The binder covers a surface of helices and adjoining loops on its target, an Xre family transcriptional regulator from Burkholderiales.

The target sequence, possibly one domain of the protein: MTASTALAFEARHLPHEGVAERFGRTVRRLRQARGWSQELLAARAELNRTYMGEIERASAMPSLQTAAKLAQALEVPLAELIQRCEPQLG

The starting minibinder, 90 residues long: MSEEKRDWIRQAFEALKVATRMLKNAKTEEERKFAIDFISMSREYFYEFMKDDDKEGKRLHKAAMNAKTDEEFAEKTFIFGKSAKESLLS

Structure prediction before any mutation:
């Protein structure tokens, strides 16, 4: 097994892209669409700026309450924010 | 209770409904884990915000925590969340 093949094999057997990664990416995209800094989003969501960075980088997975604060700050329904994180079906 | 808080509670239950549907429709372990993670987040939310004297809610929460399968956990959490929501909004 070549090194490239071994890396591909390991990637397929590692934990999938988790909720934290999908959530963080979704939040970042919505924030960037509004032209907001992480600091501005954190302030609007009443979150610590460092924690906001951790959420977007998937170093932390927020509680549902924190997700709700982000949804409110981003002006989208919480259910829609969660749906946007859903892995592609099919 | 403020209308804003009522809206948060309603949105949390809508999020639980979405997560439950995700589990029902899941075709991969990644999709199942994603759905279960959000169902668990919803359980934590309603447990944290349920009324201190909500004895039925405490019973239903314990039933969800004692679940033996992902499907049972989802079902019991949905029942718990619905009960807690109705109590909070009554």
């Amino acid at each position: 097994m070549t090194a490239s093949t071994a890396l591909a094999f390991e990637a397929r057997h590692l934990p999938h892209e988790g909720v934290a990664e999908r959530f963080g990416r979704t939040v970042r995209r919505l924030r960037q669409a509004r032209g907001w800094s992480q600091e501005l989003l954190a302030a609007r969501a009443e979150l610590n700026r460092t924690y906001m960075g951790e959420i977007e980088r998937a170093s932390a997975m927020p509680s549902l309450q924190t997700a709700a604060k982000l949804a409110q700050a981003l002006e989208v329904p919480l259910a829609e924010l969660i749906q946007r994180c859903e892995p592609q079906l099919g | 209770m403020s209308e804003e808080k009522r809206d948060w509670i309603r949105q949390a239950f809508e999020a639980l409904k979405v997560a439950t549907r995700m589990l029902k429709n899941a075709k991969t372990e990644e999709e199942r884990k994603f759905a279960i993670d959000f169902i668990s987040m919803s359980r934590e939310y309603f447990y944290e915000f349920m009324k201190d004297d909500d004895k039925e809610g405490k019973r239903l929460h314990k039933a969800a925590m004692n679940a033996k399968t992902d499907e049972e956990f989802a079902e019991k959490t949905f029942i718990f969340g619905k009960s807690a929501k109705e109590s909070l909004l009554s």

Nothing here has been assayed, and all structures and binding effects are a model's predictions. Each step makes swaps in the parent sequence, meaning the best binder design so far.

## Step 1: positions 18, 31 and 41

With tyrosine in place of Val18, arginine in place of Glu31 and valine in place of Met41, the modelled variant looks like a worse binder than the starting parent sequence. Neither can be placed reliably on the target, so contacts cannot explain the difference.

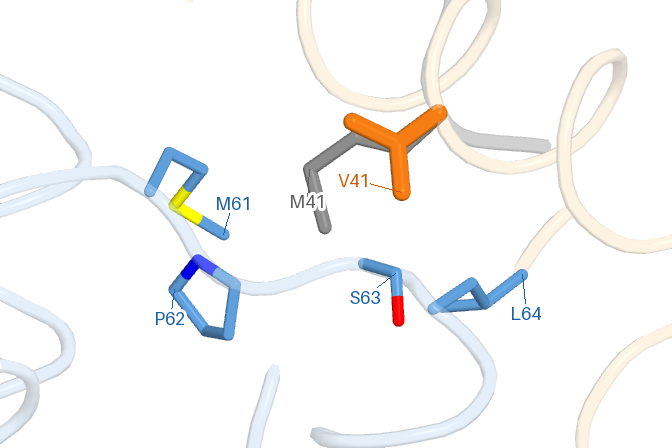
Valine (new side chain, orange) in place of Met41 (old, gray), near target Met61 to Leu64 (blue). Throughout, dashed lines are the polar contacts of just the one model drawn; the text counts only contacts that most of the models share.

## Step 2: positions 12, 30 and 38

A variant with methionine in place of Ala12, phenylalanine in place of Glu30 and tyrosine in place of Phe38 is expected to bind more weakly than the parent sequence. Its placement is also uncertain, leaving the cause open.

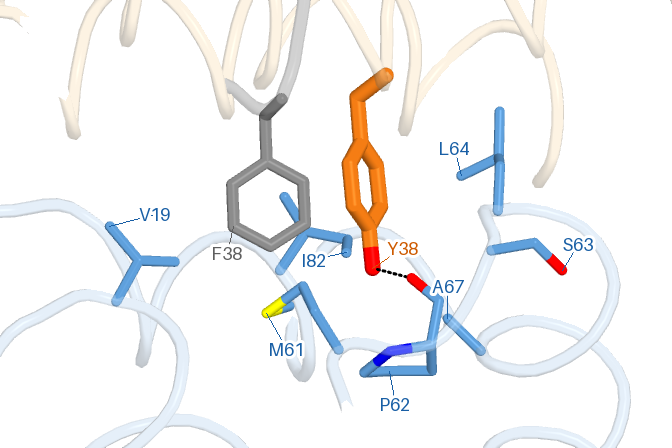
Tyrosine in place of Phe38, near target Val19, Met61, Leu64 and Ile82.

## Step 3: positions 4, 14 and 34

Putting lysine in place of Glu4, alanine in place of Glu14 and asparagine in place of Phe34 shifts predicted binding favorably. The binder now takes a definite position. On its first helix, Lys4 forms a salt bridge with target Glu46, which glutamate would probably repel, and Ala14 grazes target Ala79. On its second, Asn34 hydrogen-bonds to target Arg22 and rests against target Pro87. The swaps share the credit, and all carry forward.

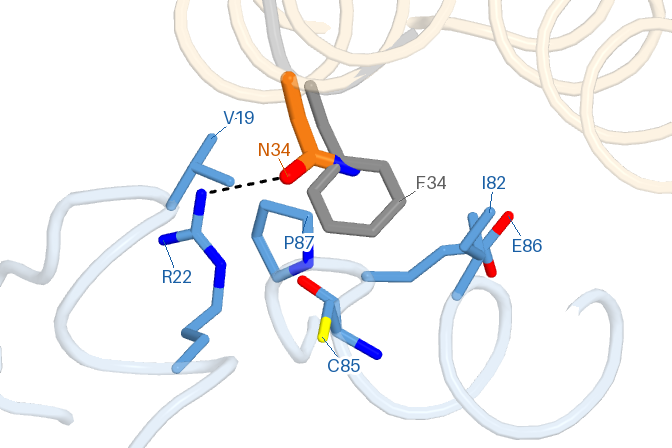
Asparagine in place of Phe34, near target Val19, Arg22 and Pro87.

## Step 4: positions 8 and 39

With glutamate in place of Trp8 and valine in place of Ile39, the modelled variant looks like a far better binder than the parent sequence. Trp8 lies against target Gln65 and Lys69, whereas Glu8 both touches and hydrogen-bonds to Gln65, plausibly a better match for this polar patch. Neither side chain at binder position 39 keeps contact with the target, though an indirect contribution is possible. Both swaps join the parent sequence.

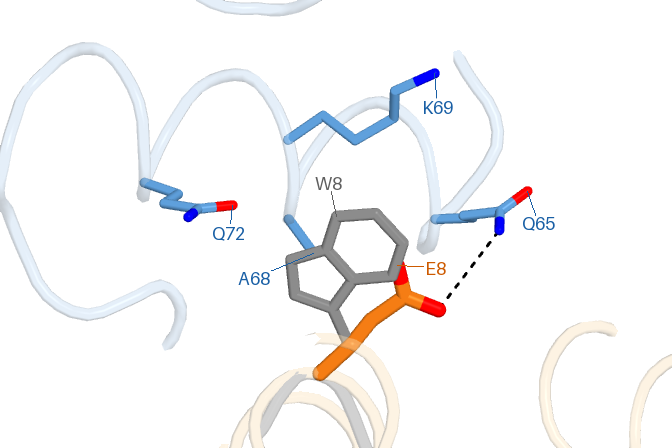
Glutamate in place of Trp8, near target Gln65 and Lys69.

## Step 5: positions 38 and 45

Isoleucine in place of Phe38 and serine in place of Tyr45 are expected to give much weaker binding. In the parent sequence, Phe38 sits against target Val19, Ile82 and Cys85, and Tyr45 against target Leu64 and Gln65. Without these second-helix rings the binder has no reliable position, suggesting that at least one anchors it.

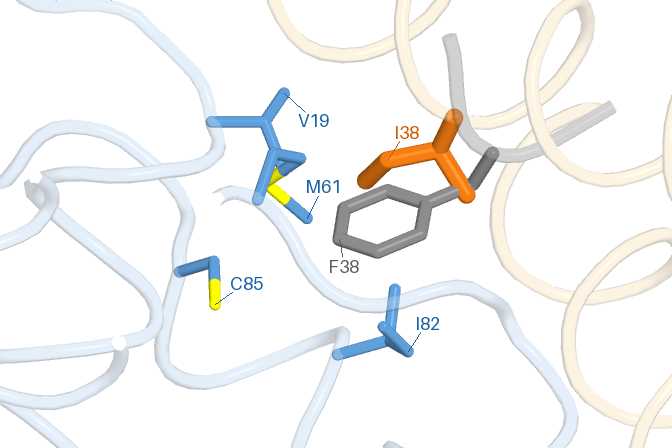
Isoleucine in place of Phe38, near target Val19, Ile82 and Cys85.

## Step 6: position 30

Tryptophan in place of Glu30 shifts predicted binding sharply for the worse. The ring touches target Glu17, Arg22 and Pro87 and hydrogen-bonds to the Glu17 backbone. However, glutamate's salt bridge to target Arg22 disappears, and binder Met22 leaves target Ile82. The added surface apparently cannot replace the charge pair.

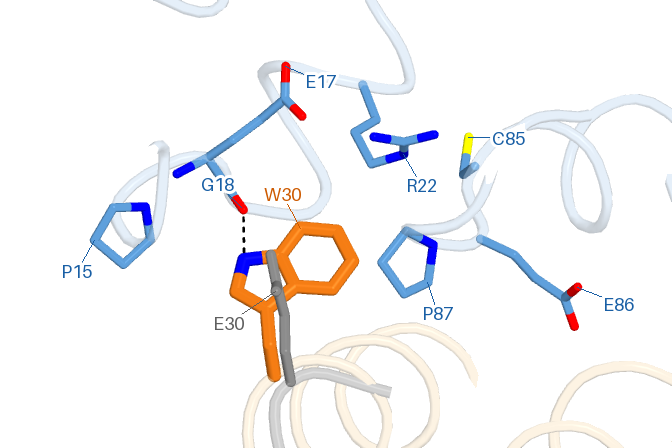
Tryptophan in place of Glu30, near target Glu17, Arg22 and Pro87.

## Step 7: position 15

With tryptophan in place of Ala15, the modelled variant looks like a far worse binder than the parent sequence. Alanine's methyl group, on the first helix, nestles against target Leu64 and Leu78. The variant cannot be docked with confidence, probably because that space is too tight for a ring.

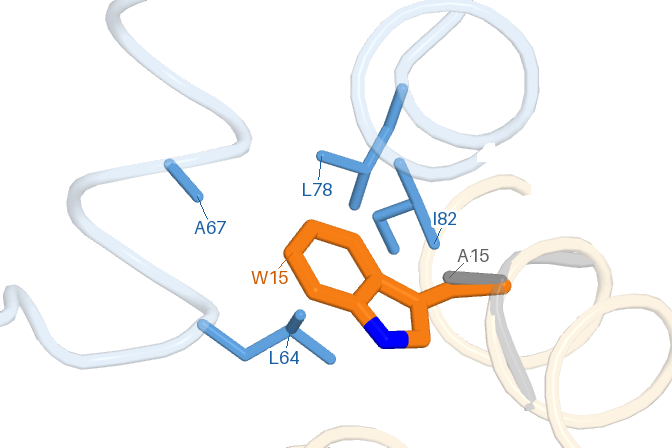
Tryptophan in place of Ala15, overlaid on the earlier pose near target Leu64 and Leu78.

## Step 8: positions 38 and 42

Leucine in place of Phe38 and isoleucine in place of Ser42 are expected to weaken binding. Leu38 keeps target Val19 and Ile82 but loses Cys85, while Ile42 presses on target Leu64, which serine only brushes. The binder shifts, gaining contacts through its Asn34 and Met41 but losing others, including its Lys4 salt bridge. Local changes in shape seem able to unsettle distant contacts.

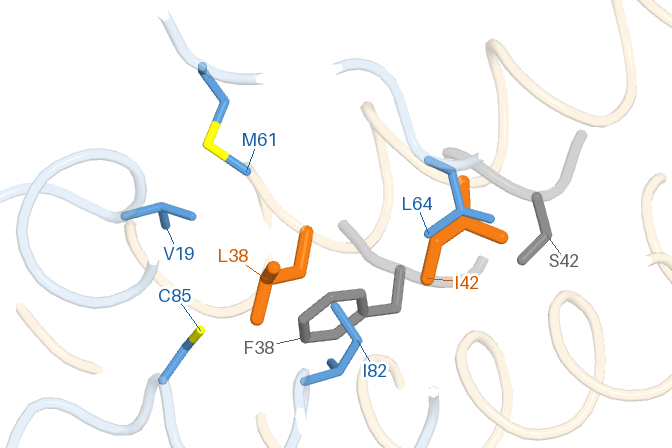
Leucine in place of Phe38 and isoleucine in place of Ser42, near target Val19, Leu64 and Ile82.

## Step 9: positions 30 and 49

Glycine in place of Glu30 and alanine in place of Phe49 shift predicted binding very unfavorably. The former gives up target Arg22 and Pro87, the latter gives up target Gln65, and the binder moves. The broken salt bridge is a plausible cause, as is glycine's tendency to loosen helices, but this step cannot separate the swaps.

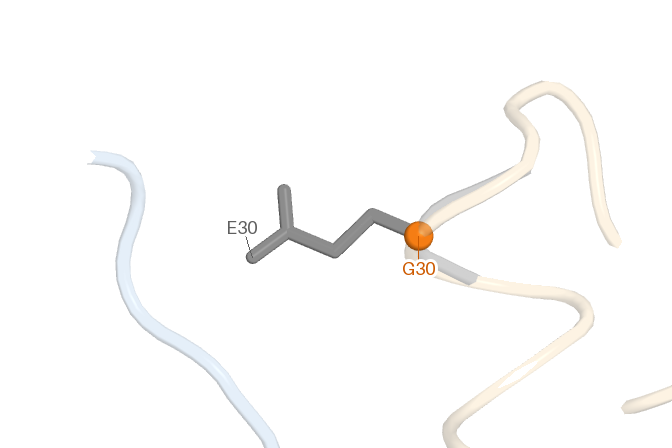
Glycine in place of Glu30, with the old binder overlaid on the new pose and no target residue near enough to draw.

## Step 10: positions 12 and 18

With valine in place of Ala12 and alanine in place of Val18, the modelled variant looks like a worse binder than the parent sequence. Val12 meets target Leu64 more fully, but binder Tyr45 loses that same leucine. Ala18 still reaches target Ala79 and Gln83, with less nonpolar surface to offer. Either first-helix swap could be responsible.

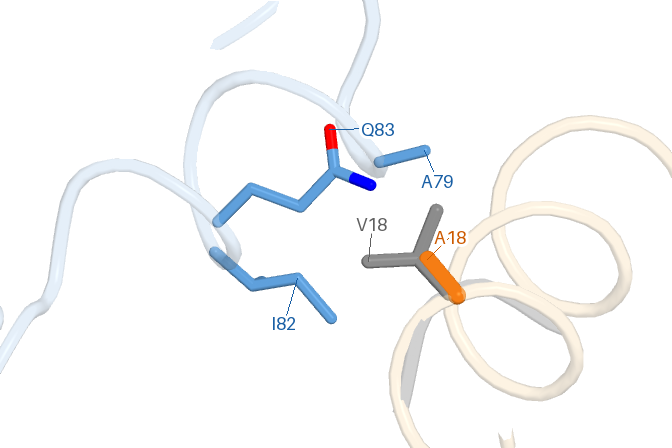
Alanine in place of Val18, near target Ala79, Ile82 and Gln83, with the old binder overlaid on the new pose.

## Step 11: position 34

Isoleucine in place of Asn34 is expected to strengthen binding. The hydrogen bond to target Arg22 goes, but isoleucine fits against target Gly18, Val19 and Arg22 while keeping Pro87. Target Ile82 also exchanges binder Met22 for binder Val18. Covering this patch with a nonpolar side chain apparently outweighs the lost bond, and Ile34 enters the parent sequence.

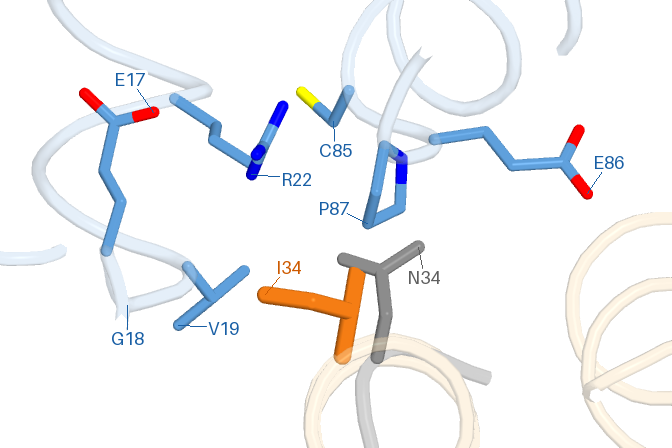
Isoleucine in place of Asn34, near target Gly18, Val19, Arg22 and Pro87.

## Step 12: positions 4 and 8

Threonine in place of Lys4 and leucine in place of Glu8 shift predicted binding unfavorably. Thr4 loses the salt bridge to target Glu46, and Leu8 leaves target Gln65, merely skimming target Ala68. The beginning of the first helix seems to lose its grip.

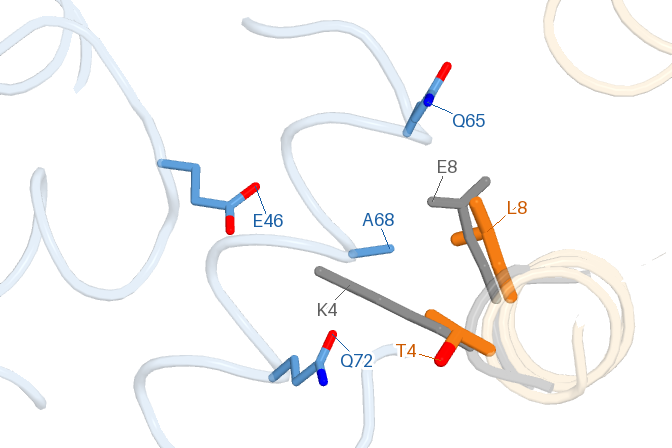
Threonine in place of Lys4 and leucine in place of Glu8, near target Glu46, Gln65 and Ala68.

## Step 13: position 14

With glutamate in place of Ala14, the modelled variant looks neither better nor worse than the parent sequence. Both side chains only graze target Ala79, suggesting a tolerant edge position that contributes little to the gain in step 3. Alanine stays.

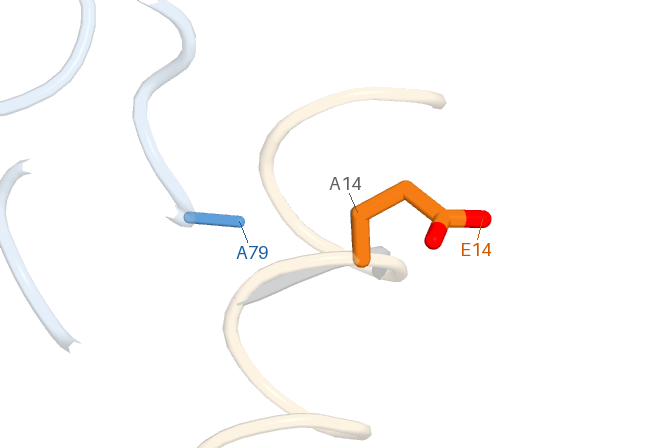
Glutamate in place of Ala14, near target Ala79.

## Step 14: position 4

Methionine in place of Lys4 is expected to give binding on par with the parent sequence. It trades the salt bridge with target Glu46 for a glancing touch on target Gln72. That bridge therefore seems dispensable, which points toward Leu8 as the problem in step 12, although Thr4 is never tested alone. Lysine stays.

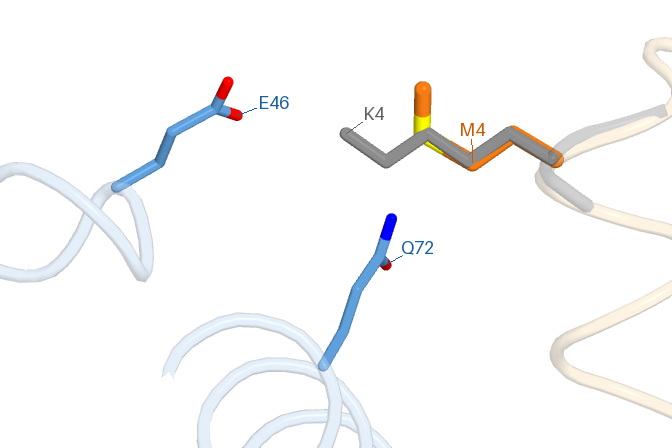
Methionine in place of Lys4, near target Glu46 and Gln72.

## Step 15: positions 18, 31 and 34

Threonine in place of Val18, alanine in place of Glu31 and threonine in place of Ile34 leave predicted binding about where it is. Thr18 loosens the contact with target Ala79, Ile82 and Gln83, while Ala31 keeps target Pro87. Thr34 retains target Val19 and Pro87 and hydrogen-bonds to Arg22. The binder shifts, bringing its Lys33 and Asp37 to target His16. Gains may offset losses, and the parent sequence stands.

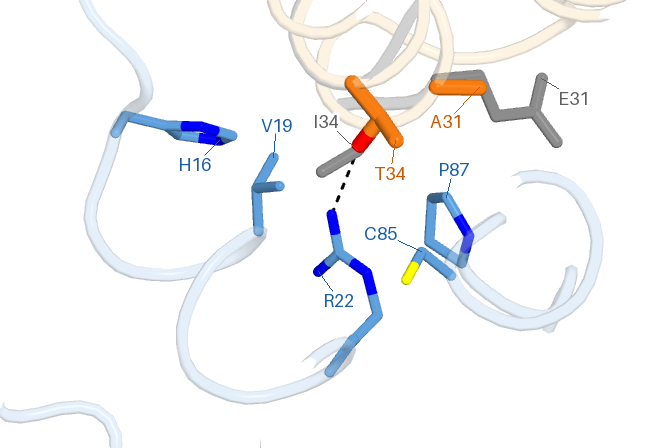
Threonine in place of Ile34 and alanine in place of Glu31, near target His16, Arg22 and Pro87, with the old binder overlaid on the new pose.

## Step 16: position 11

With methionine in place of Gln11, the modelled variant looks like a much worse binder than the parent sequence. Glutamine, on the first helix, rests on target Leu78 and hydrogen-bonds to its backbone. Methionine touches target Ala68 and Gln72 as well as Leu78 but loses that bond, probably leaving a backbone polar group without a partner.

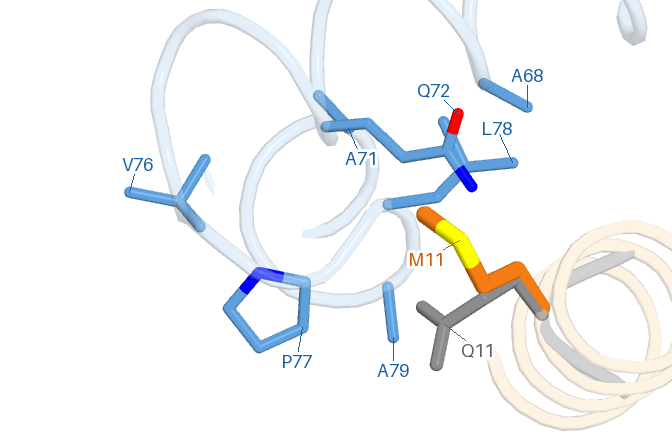
Methionine in place of Gln11, near target Ala68, Gln72 and Leu78.

## Step 17: position 49

Asparagine in place of Phe49 is expected to give binding comparable to the parent sequence, despite losing contact with target Gln65. The ring seems to add little, which suggests that the swap of Glu30 drives the loss in step 9. Phenylalanine stays.

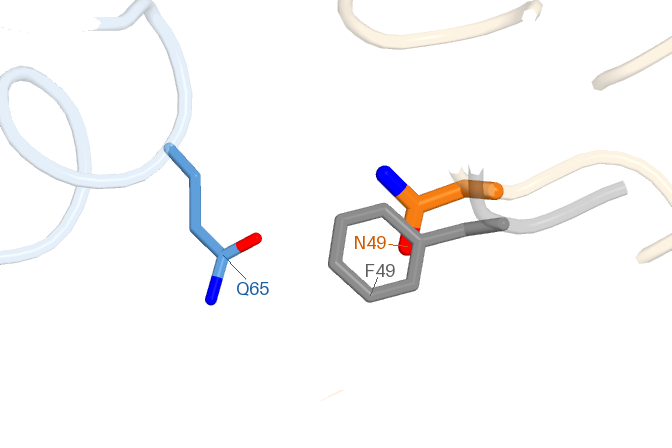
Asparagine in place of Phe49, near target Gln65.

## The resulting design

The best design comes from step 11 and is predicted to bind far better than the start, with a confidently modelled interface. It carries the new residues Lys4, Glu8, Ala14, Ile34 and Val39.

Its sequence: MSEKKRDEIRQAFAALKVATRMLKNAKTEEERKIAIDFVSMSREYFYEFMKDDDKEGKRLHKAAMNAKTDEEFAEKTFIFGKSAKESLLS

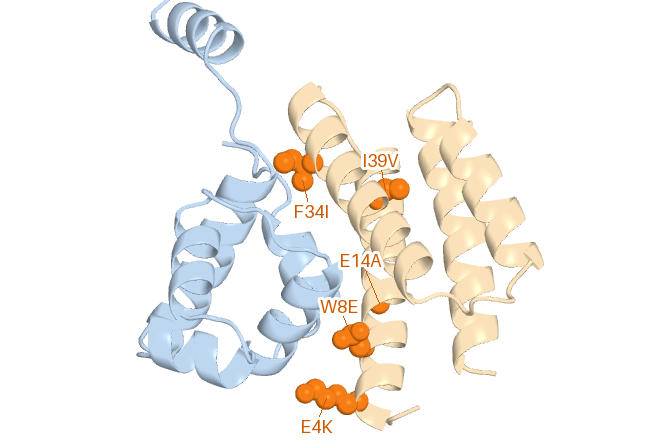
The whole final complex, with the target pale blue, the binder pale orange and side chains that differ from the start as orange spheres.

## What this target wants

The predictions favor a closely fitted nonpolar center. That means a small side chain at binder position 15 against target Leu64 and Leu78, and isoleucine over asparagine at 34 beside target Val19. They also favor keeping the binder's aromatic Phe38 and Tyr45, although that evidence comes from combined swaps.

Around this center they favor specific polar partners: binder Gln11 for the target's Leu78 backbone, Glu30 for target Arg22 and probably Glu8 for target Gln65. Binder positions 4, 14 and 49 appear more forgiving. The predictions argue against bulk at position 15, and against trading the polar interactions at 11 and 30 for extra hydrophobic contact.